Target, ribosomal RNA methyltransferase RrmJ/FtsJ from unclassified Desulfotomaculum: MINIFLDDLREPPEDFVLVKTVEECIEKLKNNQVDILSLDYDLGNGQLTGYDLVKWLVSNHLYPNVIILHSMSRSGRESMLALLEANKPGRVRVLNRGRVY

Starting antibody, VH and VL, each numbered sequentially: VH: DVQLQESGPSLVKPSQTLSLTCSVTGDSITNGLWSWIRKFPGNRLEYMGYVNSSGNAKYNPSLKSRISITRDTSKNQYYLDLNSVTTEDTATYYCANGSLTYWGQGTLVTVSA VL: DIVLTQSPATLSVTPGNSVSLSCRASQSDIFMVHWYQQKSHESPRLLIKYASTRASGIPSRFRGRGRGTRFRLSINSVETEDFGMYFCQQSQNLLPTFGGGTKLEIK

The predicted pose of the binder on its target:
């Protein structure tokens, strides 16, 4: 299993694989068993957001064991959380962490 | 560089099993997804299925009762078995990696009495 | 399944002119669409990934755009080596699908 950190700016925690875009994150999720997925909302101008990633997880019924919402965007975290809580299986834990600092 | 090469018979009789091998160099088949695709006469492409990094496969529903994709990690090869073939299974068969970036050359398989 | 509808089925062009090929998805919010070229007796070649990113070694005359349901491949100043089949492909779902293809041929 691997852990994934989706963020365009920050360095990943120890033992996390960094991806900077939703597309890269999806490729890792398709190709690996994932334990922890930590998501930012804002991934840069012209990029898909962490919310788009969450929509993909829901549509494909493909969930890690733990999802961390580490974005500094309160509205971004709340929208991702709402979509996850409405759709995820009970085994999946969602942690709404806010600032990563 | 990742390279893929299909091998197997070019002629298969109806009702038999079509069996193909993909030999991979430049990457381990334990990394990512490994795919089979076919192209029919008339240029229609059909994704057939994959084997993932854990050795589990997922198949196109149209083929699910007839298709098997397996692997041998010691040989760095993966395999296609398609049972109960008909002339409608005549196609060029390709192996490819999961992102469909690297493709084999393709092998034409004709199903004919 | 996501159905990809390509149009036109055949596109005739004089070398030096520009063309645009269409791919329409049956579902909204699609963003993992890729474009392939296949010349006679060759394997498919990836041109554009993720709607707009050129694959390594692909000339700049190939440009992709789109998100959602509508995707286009543009070829500026078509060259004689560009004739052949063009396919769009989605990897949005775990099982990809291909469009029916567009044949680009000399006018």
């Amino acid at each position: 299993m691997i852990n994934i950190f989706l963020d365009d700016l920050r360095e990943p925690p120890e033992d996390f694989v960094l991806v900077k875009t939703v597309e890269e994150c999806i490729e890792k999720l398709k190709n690996n068993q994932v334990d922890i997925l930590s998501l930012d909302y804002d991934l840069g101008n012209g990029q898909l957001t962490g919310y788009d990633l969450v929509k993909w997880l829901v549509s494909n019924h493909l969930y890690p064991n733990v999802i961390i919402l580490h974005s500094m965007s309160r509205s971004g975290r709340e929208s991702m959380l709402a979509l996850l809580e409405a759709n995820k299986p009970g085994r999946v834990r969602v942690l709404n962490r806010g600032r990563v600092y | 560089d990742v390279q893929l090469q299909e091998s197997g018979p070019s002629l298969v009789k109806p009702s038999q099993t079509l069996s193909l091998t993909c030999s991979v160099t430049g990457d381990s088949i334990t990394n990512g997804l490994w795919s089979w695709i076919r192209k029919f006469p008339g240029n229609r492409l059909e994704y057939m299925g994959y084997v993932n990094s854990s050795g589990n496969a997922k198949y196109n529903p149209s083929l699910k009762s007839r298709i098997s994709i397996t692997r041998d990690t010691s040989k760095n090869q993966y395999y296609l078995d398609l049972n109960s073939v008909t002339t409608e299974d005549t196609a060029t068969y390709y192996c490819a990696n999961g992102s469909l970036t690297y493709w084999g050359q393709g092998t034409l398989v004709t199903v004919s009495a | 399944d996501i159905v990809l509808t390509q149009s036109p089925a055949t596109l005739s062009v004089t070398p030096g002119n520009s063309v645009s090929l269409s791919c329409r998805a049956s579902q909204s919010d699609i963003f993992m669409v890729h474009w392939y070229q296949q010349k006679s007796h060759e394997s498919p070649r990836l041109l554009i990934k993720y709607a707009s990113t050129r694959a390594s070694g692909i000339p700049s005359r190939f440009r992709g755009r789109g998100r959602g349901t509508r995707f286009r491949l543009s070829i500026n100043s078509v060259e004689t080596e560009d004739f052949g089949m063009y396919f769009c492909q989605q990897s949005q779902n775990l099982l990809p699908t291909f469009g029916g293809g567009t044949k680009l041929e000399i006018k």

Every structure and every outcome below is computed by structure prediction, and nothing has been confirmed by experiment.

## VL F31→L

What happens when F31 in CDR-L1 of VL, whose aromatic ring packs against target residues I26 and L48, becomes leucine?

The candidate ranks worse, so the starting antibody remains the parent. The model no longer places the variant with confidence, so there are no new contacts to read. Leucine is still greasy but lacks the ring, and the loss of that flat aromatic surface probably matters here.

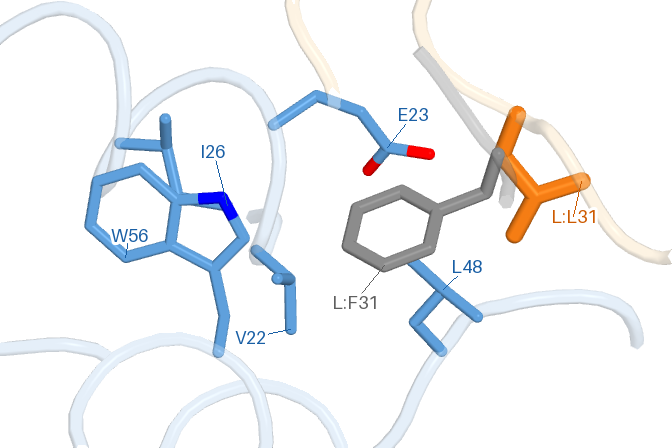
Close-up of VL F31→L, with the old side chain in gray, the new one in orange and target residues V22, E23, I26, L48 and W56 in blue. The close-ups each come from a single predicted structure, whose polar contacts are dashed; some don't hold up in repeat predictions, and the text doesn't count them.

## VL M32→L

Next door in CDR-L1, M32 also packs on target I26. Does it matter if one nonpolar side chain replaces another, as in M32→L?

It does: the candidate ranks better and becomes the parent. L32 keeps its packing on I26 and adds contact with target W56. The likely benefit is this wider nonpolar contact.

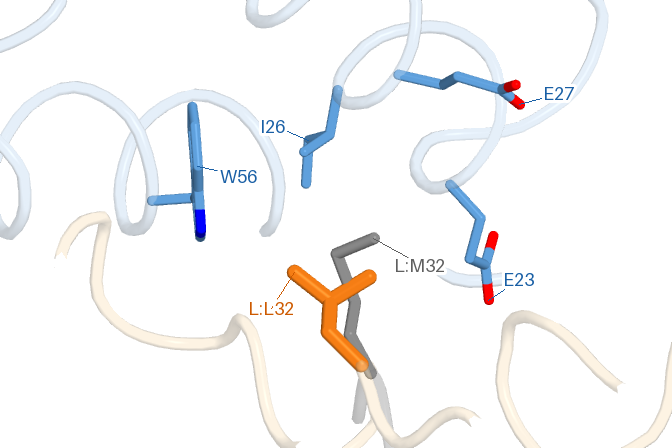
Close-up of VL M32→L, with target residues E23, I26, E27 and W56.

## VH S53→L

On the heavy chain, S53 in CDR-H2 sits against target Q33. Could a larger, greasier side chain, S53→L, use that spot?

The mutation is predicted to be strongly damaging, and the parent stands. No reliable placement is predicted for the variant. Q33 is polar, so a bulky nonpolar neighbor is plausibly a poor match for it.

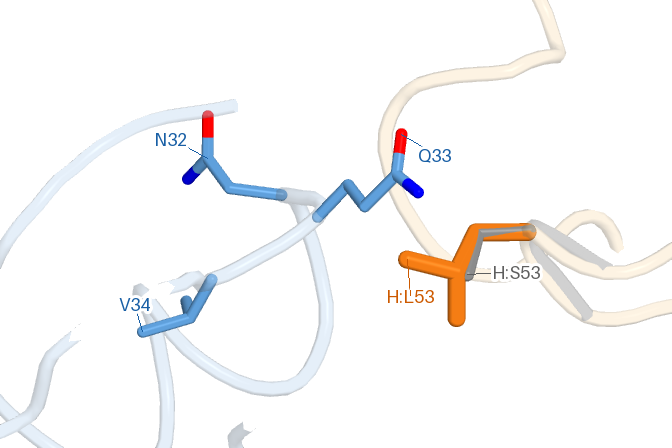
Close-up of VH S53→L, the variant laid onto the earlier design's pose, with target residues N32, Q33 and V34.

## VH S99→G

S99 in CDR-H3 holds target N31 in two ways, with a hydrogen bond from its backbone and another from its side chain. How much is lost if S99→G strips the side chain away?

A great deal, by prediction: the candidate ranks far worse and is dropped. The model gives no trustworthy pose for it. Glycine cannot make the side-chain hydrogen bond, which is the most probable reason for the drop.

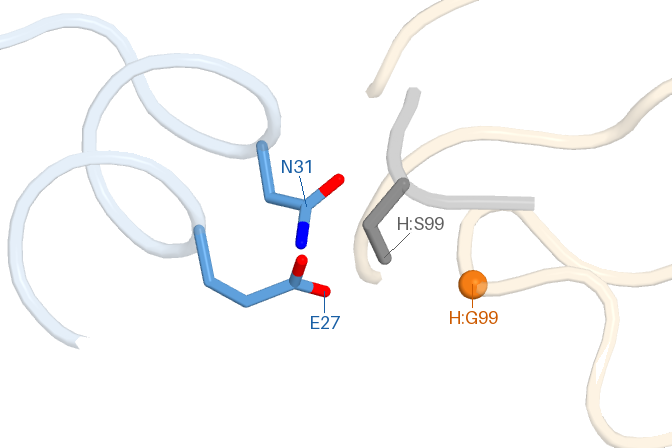
Close-up of VH S99→G, with target residues E27 and N31.

## VL L32→V

The parent now has L32 in VL, packed on target I26 and W56. Would valine, also nonpolar but smaller, serve as well?

Predicted binding is much weaker, and L32 is kept. The valine variant loses its confident placement. Since methionine and leucine both pack here, the shorter side chain may simply fill the space poorly.

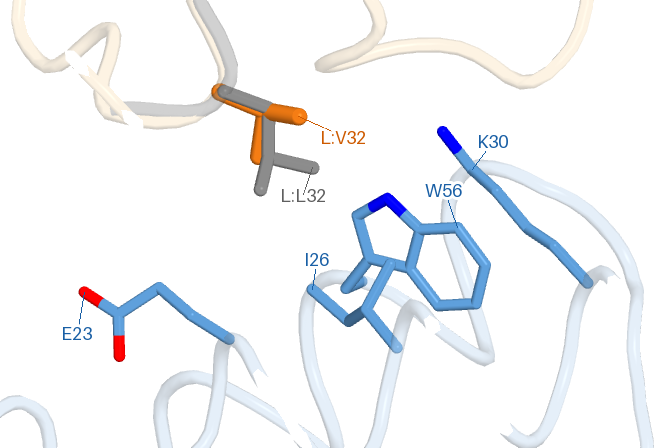
Close-up of VL L32→V, with target residues E23, I26, K30 and W56.

## VH G32→W

G32 in CDR-H1 lies close to target K30, N31, N32 and Q33 but makes only slight contact with them. Is there room for the largest side chain of all, G32→W?

Apparently not: the mutation is expected to hurt badly, and the parent is unchanged. The model cannot settle on a pose. With the backbone already this near the target, the bulk of tryptophan probably has nowhere to go.

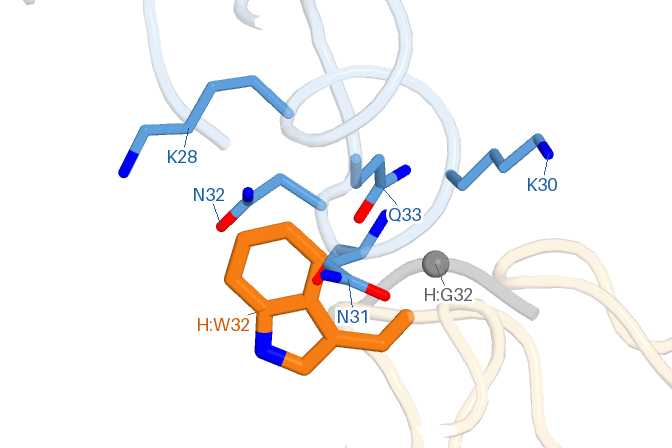
Close-up of VH G32→W, the variant laid onto the earlier design's pose, with target residues K28, K30, N31, N32 and Q33.

## VL T53→R

T53 in CDR-L2 has no steady contact with the target. Can a long, positively charged side chain, T53→R, find a partner?

The candidate ranks better and is the new parent. R53 is modelled in a salt bridge with target E24. Opposite charges attract, and this new pairing is the likely source of the predicted gain.

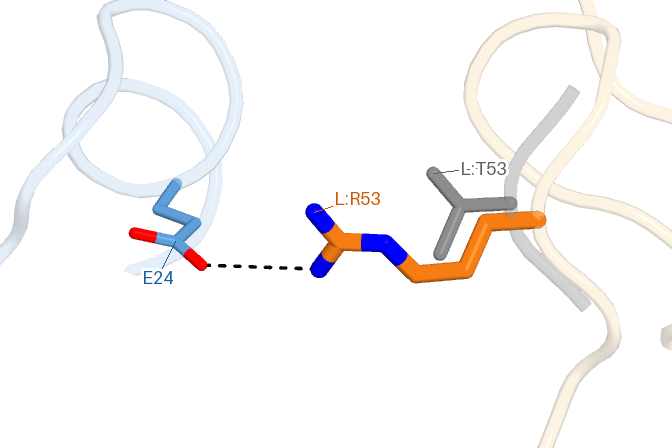
Close-up of VL T53→R, with target residue E24.

## VH N31→Y

N31 of VH, in CDR-H1, only grazes the target's own N31, along with N32 and Q33. Would a big aromatic ring, N31→Y, turn that light touch into real contact?

Here the prediction is a large loss, and the parent holds. No dependable pose emerges for the tyrosine variant. The neighboring target residues are all polar and close by, so size is a plausible problem.

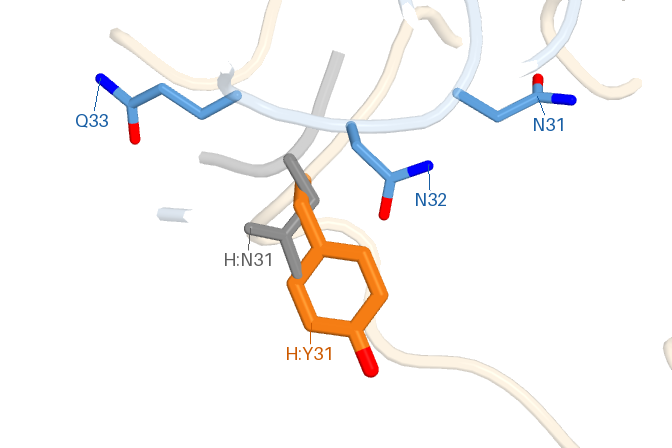
Close-up of VH N31→Y, with target residues N31, N32 and Q33.

## VH G55→E

G55 in CDR-H2 makes no lasting contact with the target. Is such a position free to accept a negative charge, G55→E?

Not freely: the candidate ranks worse, and glycine stays. E55 finds no steady target contact either, so the contacts do not explain the loss.

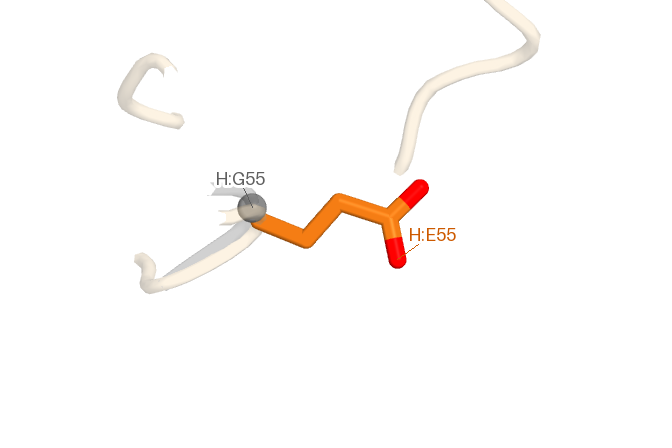
Close-up of VH G55→E, where no target residue is close enough to be drawn.

## VL N93→W

N93 in CDR-L3 lightly touches target N60. What if tryptophan takes its place, offering far more surface?

Predicted binding is weaker, so the parent is retained. W93 does make contact, but with target S59 instead of N60. A large aromatic side chain against a small polar serine is probably not a rewarding match.

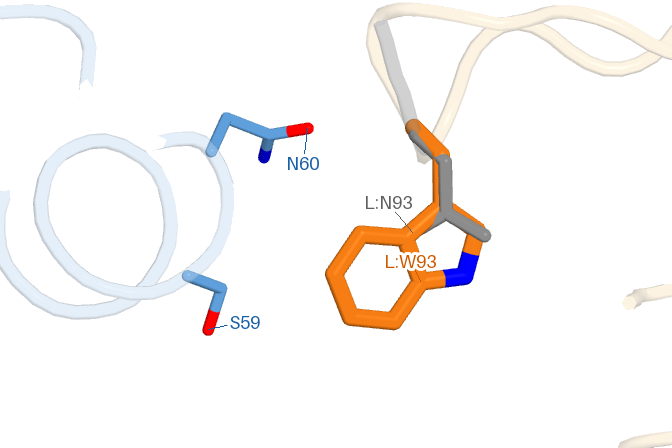
Close-up of VL N93→W, with target residues S59 and N60.

## VL P96→A

P96, also in CDR-L3, has no steady contact with the target. Can trimming it to alanine make any difference?

The mutation is predicted to be advantageous, and the parent now carries A96. The new residue has no steady target contact either. The predicted gain therefore has no explanation in the contacts; an indirect effect through the loop is possible but not shown.

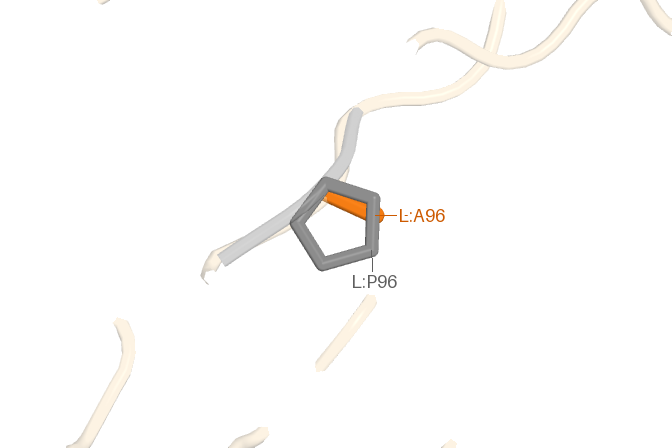
Close-up of VL P96→A, where no target residue is close enough to be drawn.

## VL R53→E

R53 in CDR-L2 forms a salt bridge with target E24. What does reversing its charge, R53→E, do?

The candidate ranks far worse, and arginine remains. E53 has no steady contact with the target, so the salt bridge is gone. Two negative charges repel, which fits the size of the predicted loss.

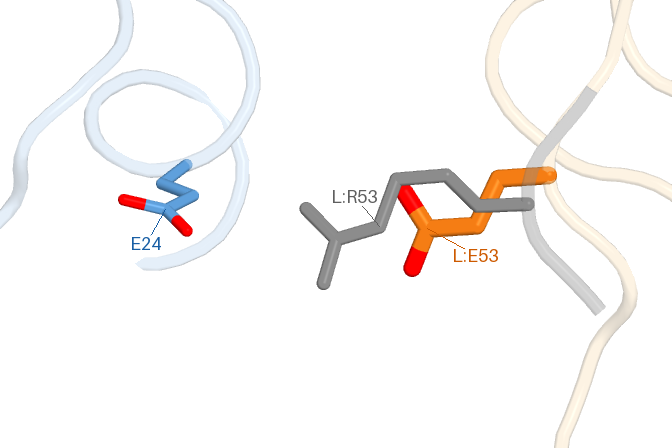
Close-up of VL R53→E, with target residue E24.

## VL Q92→T

Q92 in CDR-L3 reaches target W56 and N60 through hydrogen bonds from its backbone, not its side chain. Does the side chain matter, then, if Q92→T makes it smaller?

It seems to, since the candidate ranks better and becomes the parent. T92 keeps both backbone hydrogen bonds. Nearby, F31 of VL gains packing on target W56 and gives up its contact with E23. The kept bonds suggest why the swap is tolerated, but the reason for the improvement is less certain.

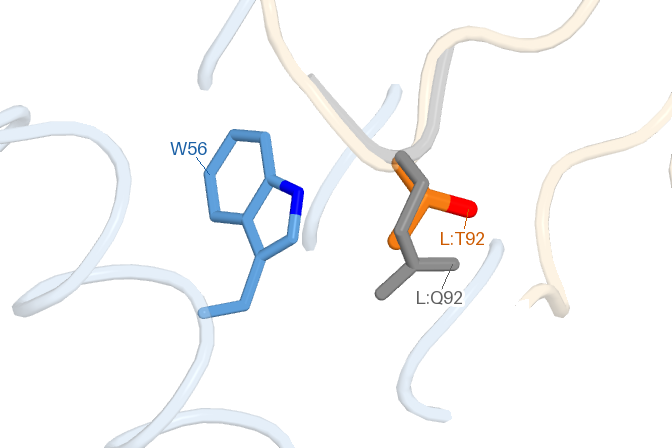
Close-up of VL Q92→T, with target residue W56.

## VL L94→M

L94 in CDR-L3 packs on target K30, W56, N60 and L62, and its backbone hydrogen-bonds to N60. Can methionine, another nonpolar side chain of similar size, stand in for it?

The predicted loss is large, and L94 is kept. The model offers no confident pose for M94. Nonpolar character alone is evidently not enough here; leucine's particular shape may matter, though the contacts cannot confirm it.

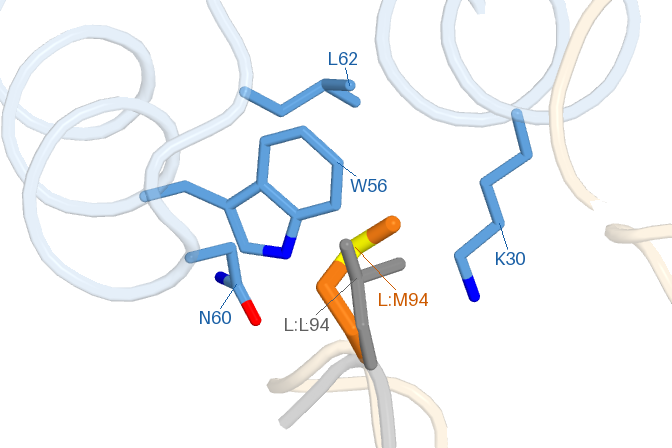
Close-up of VL L94→M, with target residues K30, W56, N60 and L62.

## VL L32→N

L32 in CDR-L1 now packs on target E23, I26 and W56. What if it becomes polar, L32→N?

The mutation is expected to hurt, and the parent stays as it is. N32 has no steady target contact, and the surroundings shift: I30 of VL packs on target L48 and D52, and F31 on V22, while the R53 salt bridge with E24 and the S91 hydrogen bond to K30 disappear. A polar side chain is probably a poor substitute beside I26 and W56.

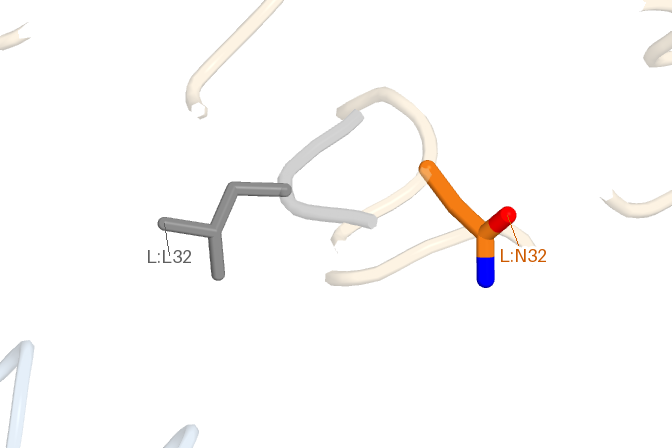
Close-up of VL L32→N, the old binder laid onto the new pose, where no target residue is close enough to be drawn.

## VH S99→Y

S99 in CDR-H3 still bonds to target N31 through both backbone and side chain. Could tyrosine, with a hydroxyl of its own and a large ring, do more?

The candidate ranks far worse, and serine is retained. Y99 packs on target E27 and K30 and keeps the backbone hydrogen bond to N31, while S91 of VL gains a backbone hydrogen bond to K30. What is missing is the side-chain bond to N31, and its loss probably outweighs the added packing.

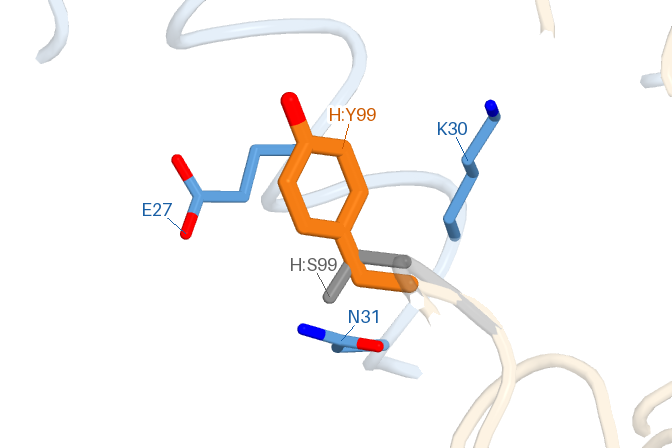
Close-up of VH S99→Y, with target residues E27, K30 and N31.

## The best design

Which design comes out ahead? It is the parent as it now stands, with M32→L/T53→R/Q92→T/P96→A in VL and an unchanged VH. It is predicted to rank far better than the starting antibody.

Best design, VH and VL: VH: DVQLQESGPSLVKPSQTLSLTCSVTGDSITNGLWSWIRKFPGNRLEYMGYVNSSGNAKYNPSLKSRISITRDTSKNQYYLDLNSVTTEDTATYYCANGSLTYWGQGTLVTVSA VL: DIVLTQSPATLSVTPGNSVSLSCRASQSDIFLVHWYQQKSHESPRLLIKYASRRASGIPSRFRGRGRGTRFRLSINSVETEDFGMYFCQQSTNLLATFGGGTKLEIK

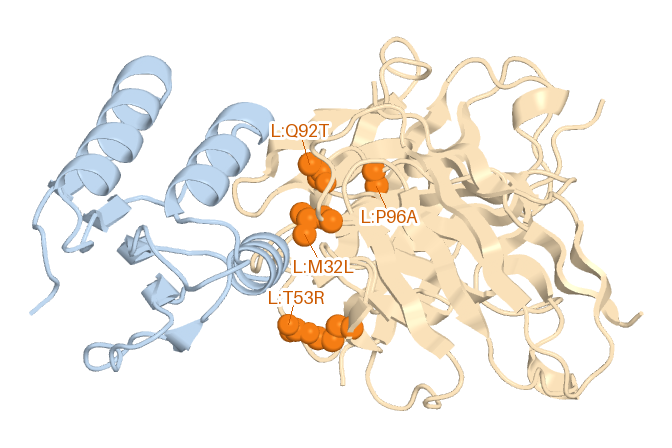
The whole final complex, target in pale blue and binder in pale orange, with the side chains that differ from the start as orange spheres.

## What does this target want from a binder?

The predictions favor a nonpolar core from VL around target I26, L48, W56 and L62. Position 31 favors phenylalanine over leucine, position 32 favors leucine over methionine, valine or asparagine, and position 94 favors leucine over methionine. Beside that core the target is acidic, and a positive charge at VL 53 suits E24 where a negative one does not. In the final model, K49 and Y50 of VL also contact E27, though neither was varied.

VH meets a more polar stretch, N31 to Q33. There the predictions favor small residues: serine at 99, where both glycine and tyrosine fare far worse, serine at 53, and the original asparagine and glycine at 31 and 32. Bulky replacements at these positions are best avoided, as is tryptophan at VL 93.

Some preferences remain unexplained: threonine at VL 92, alanine at VL 96 and glycine over glutamate at VH 55. They are a reminder that a position without direct contact can still affect the predicted result.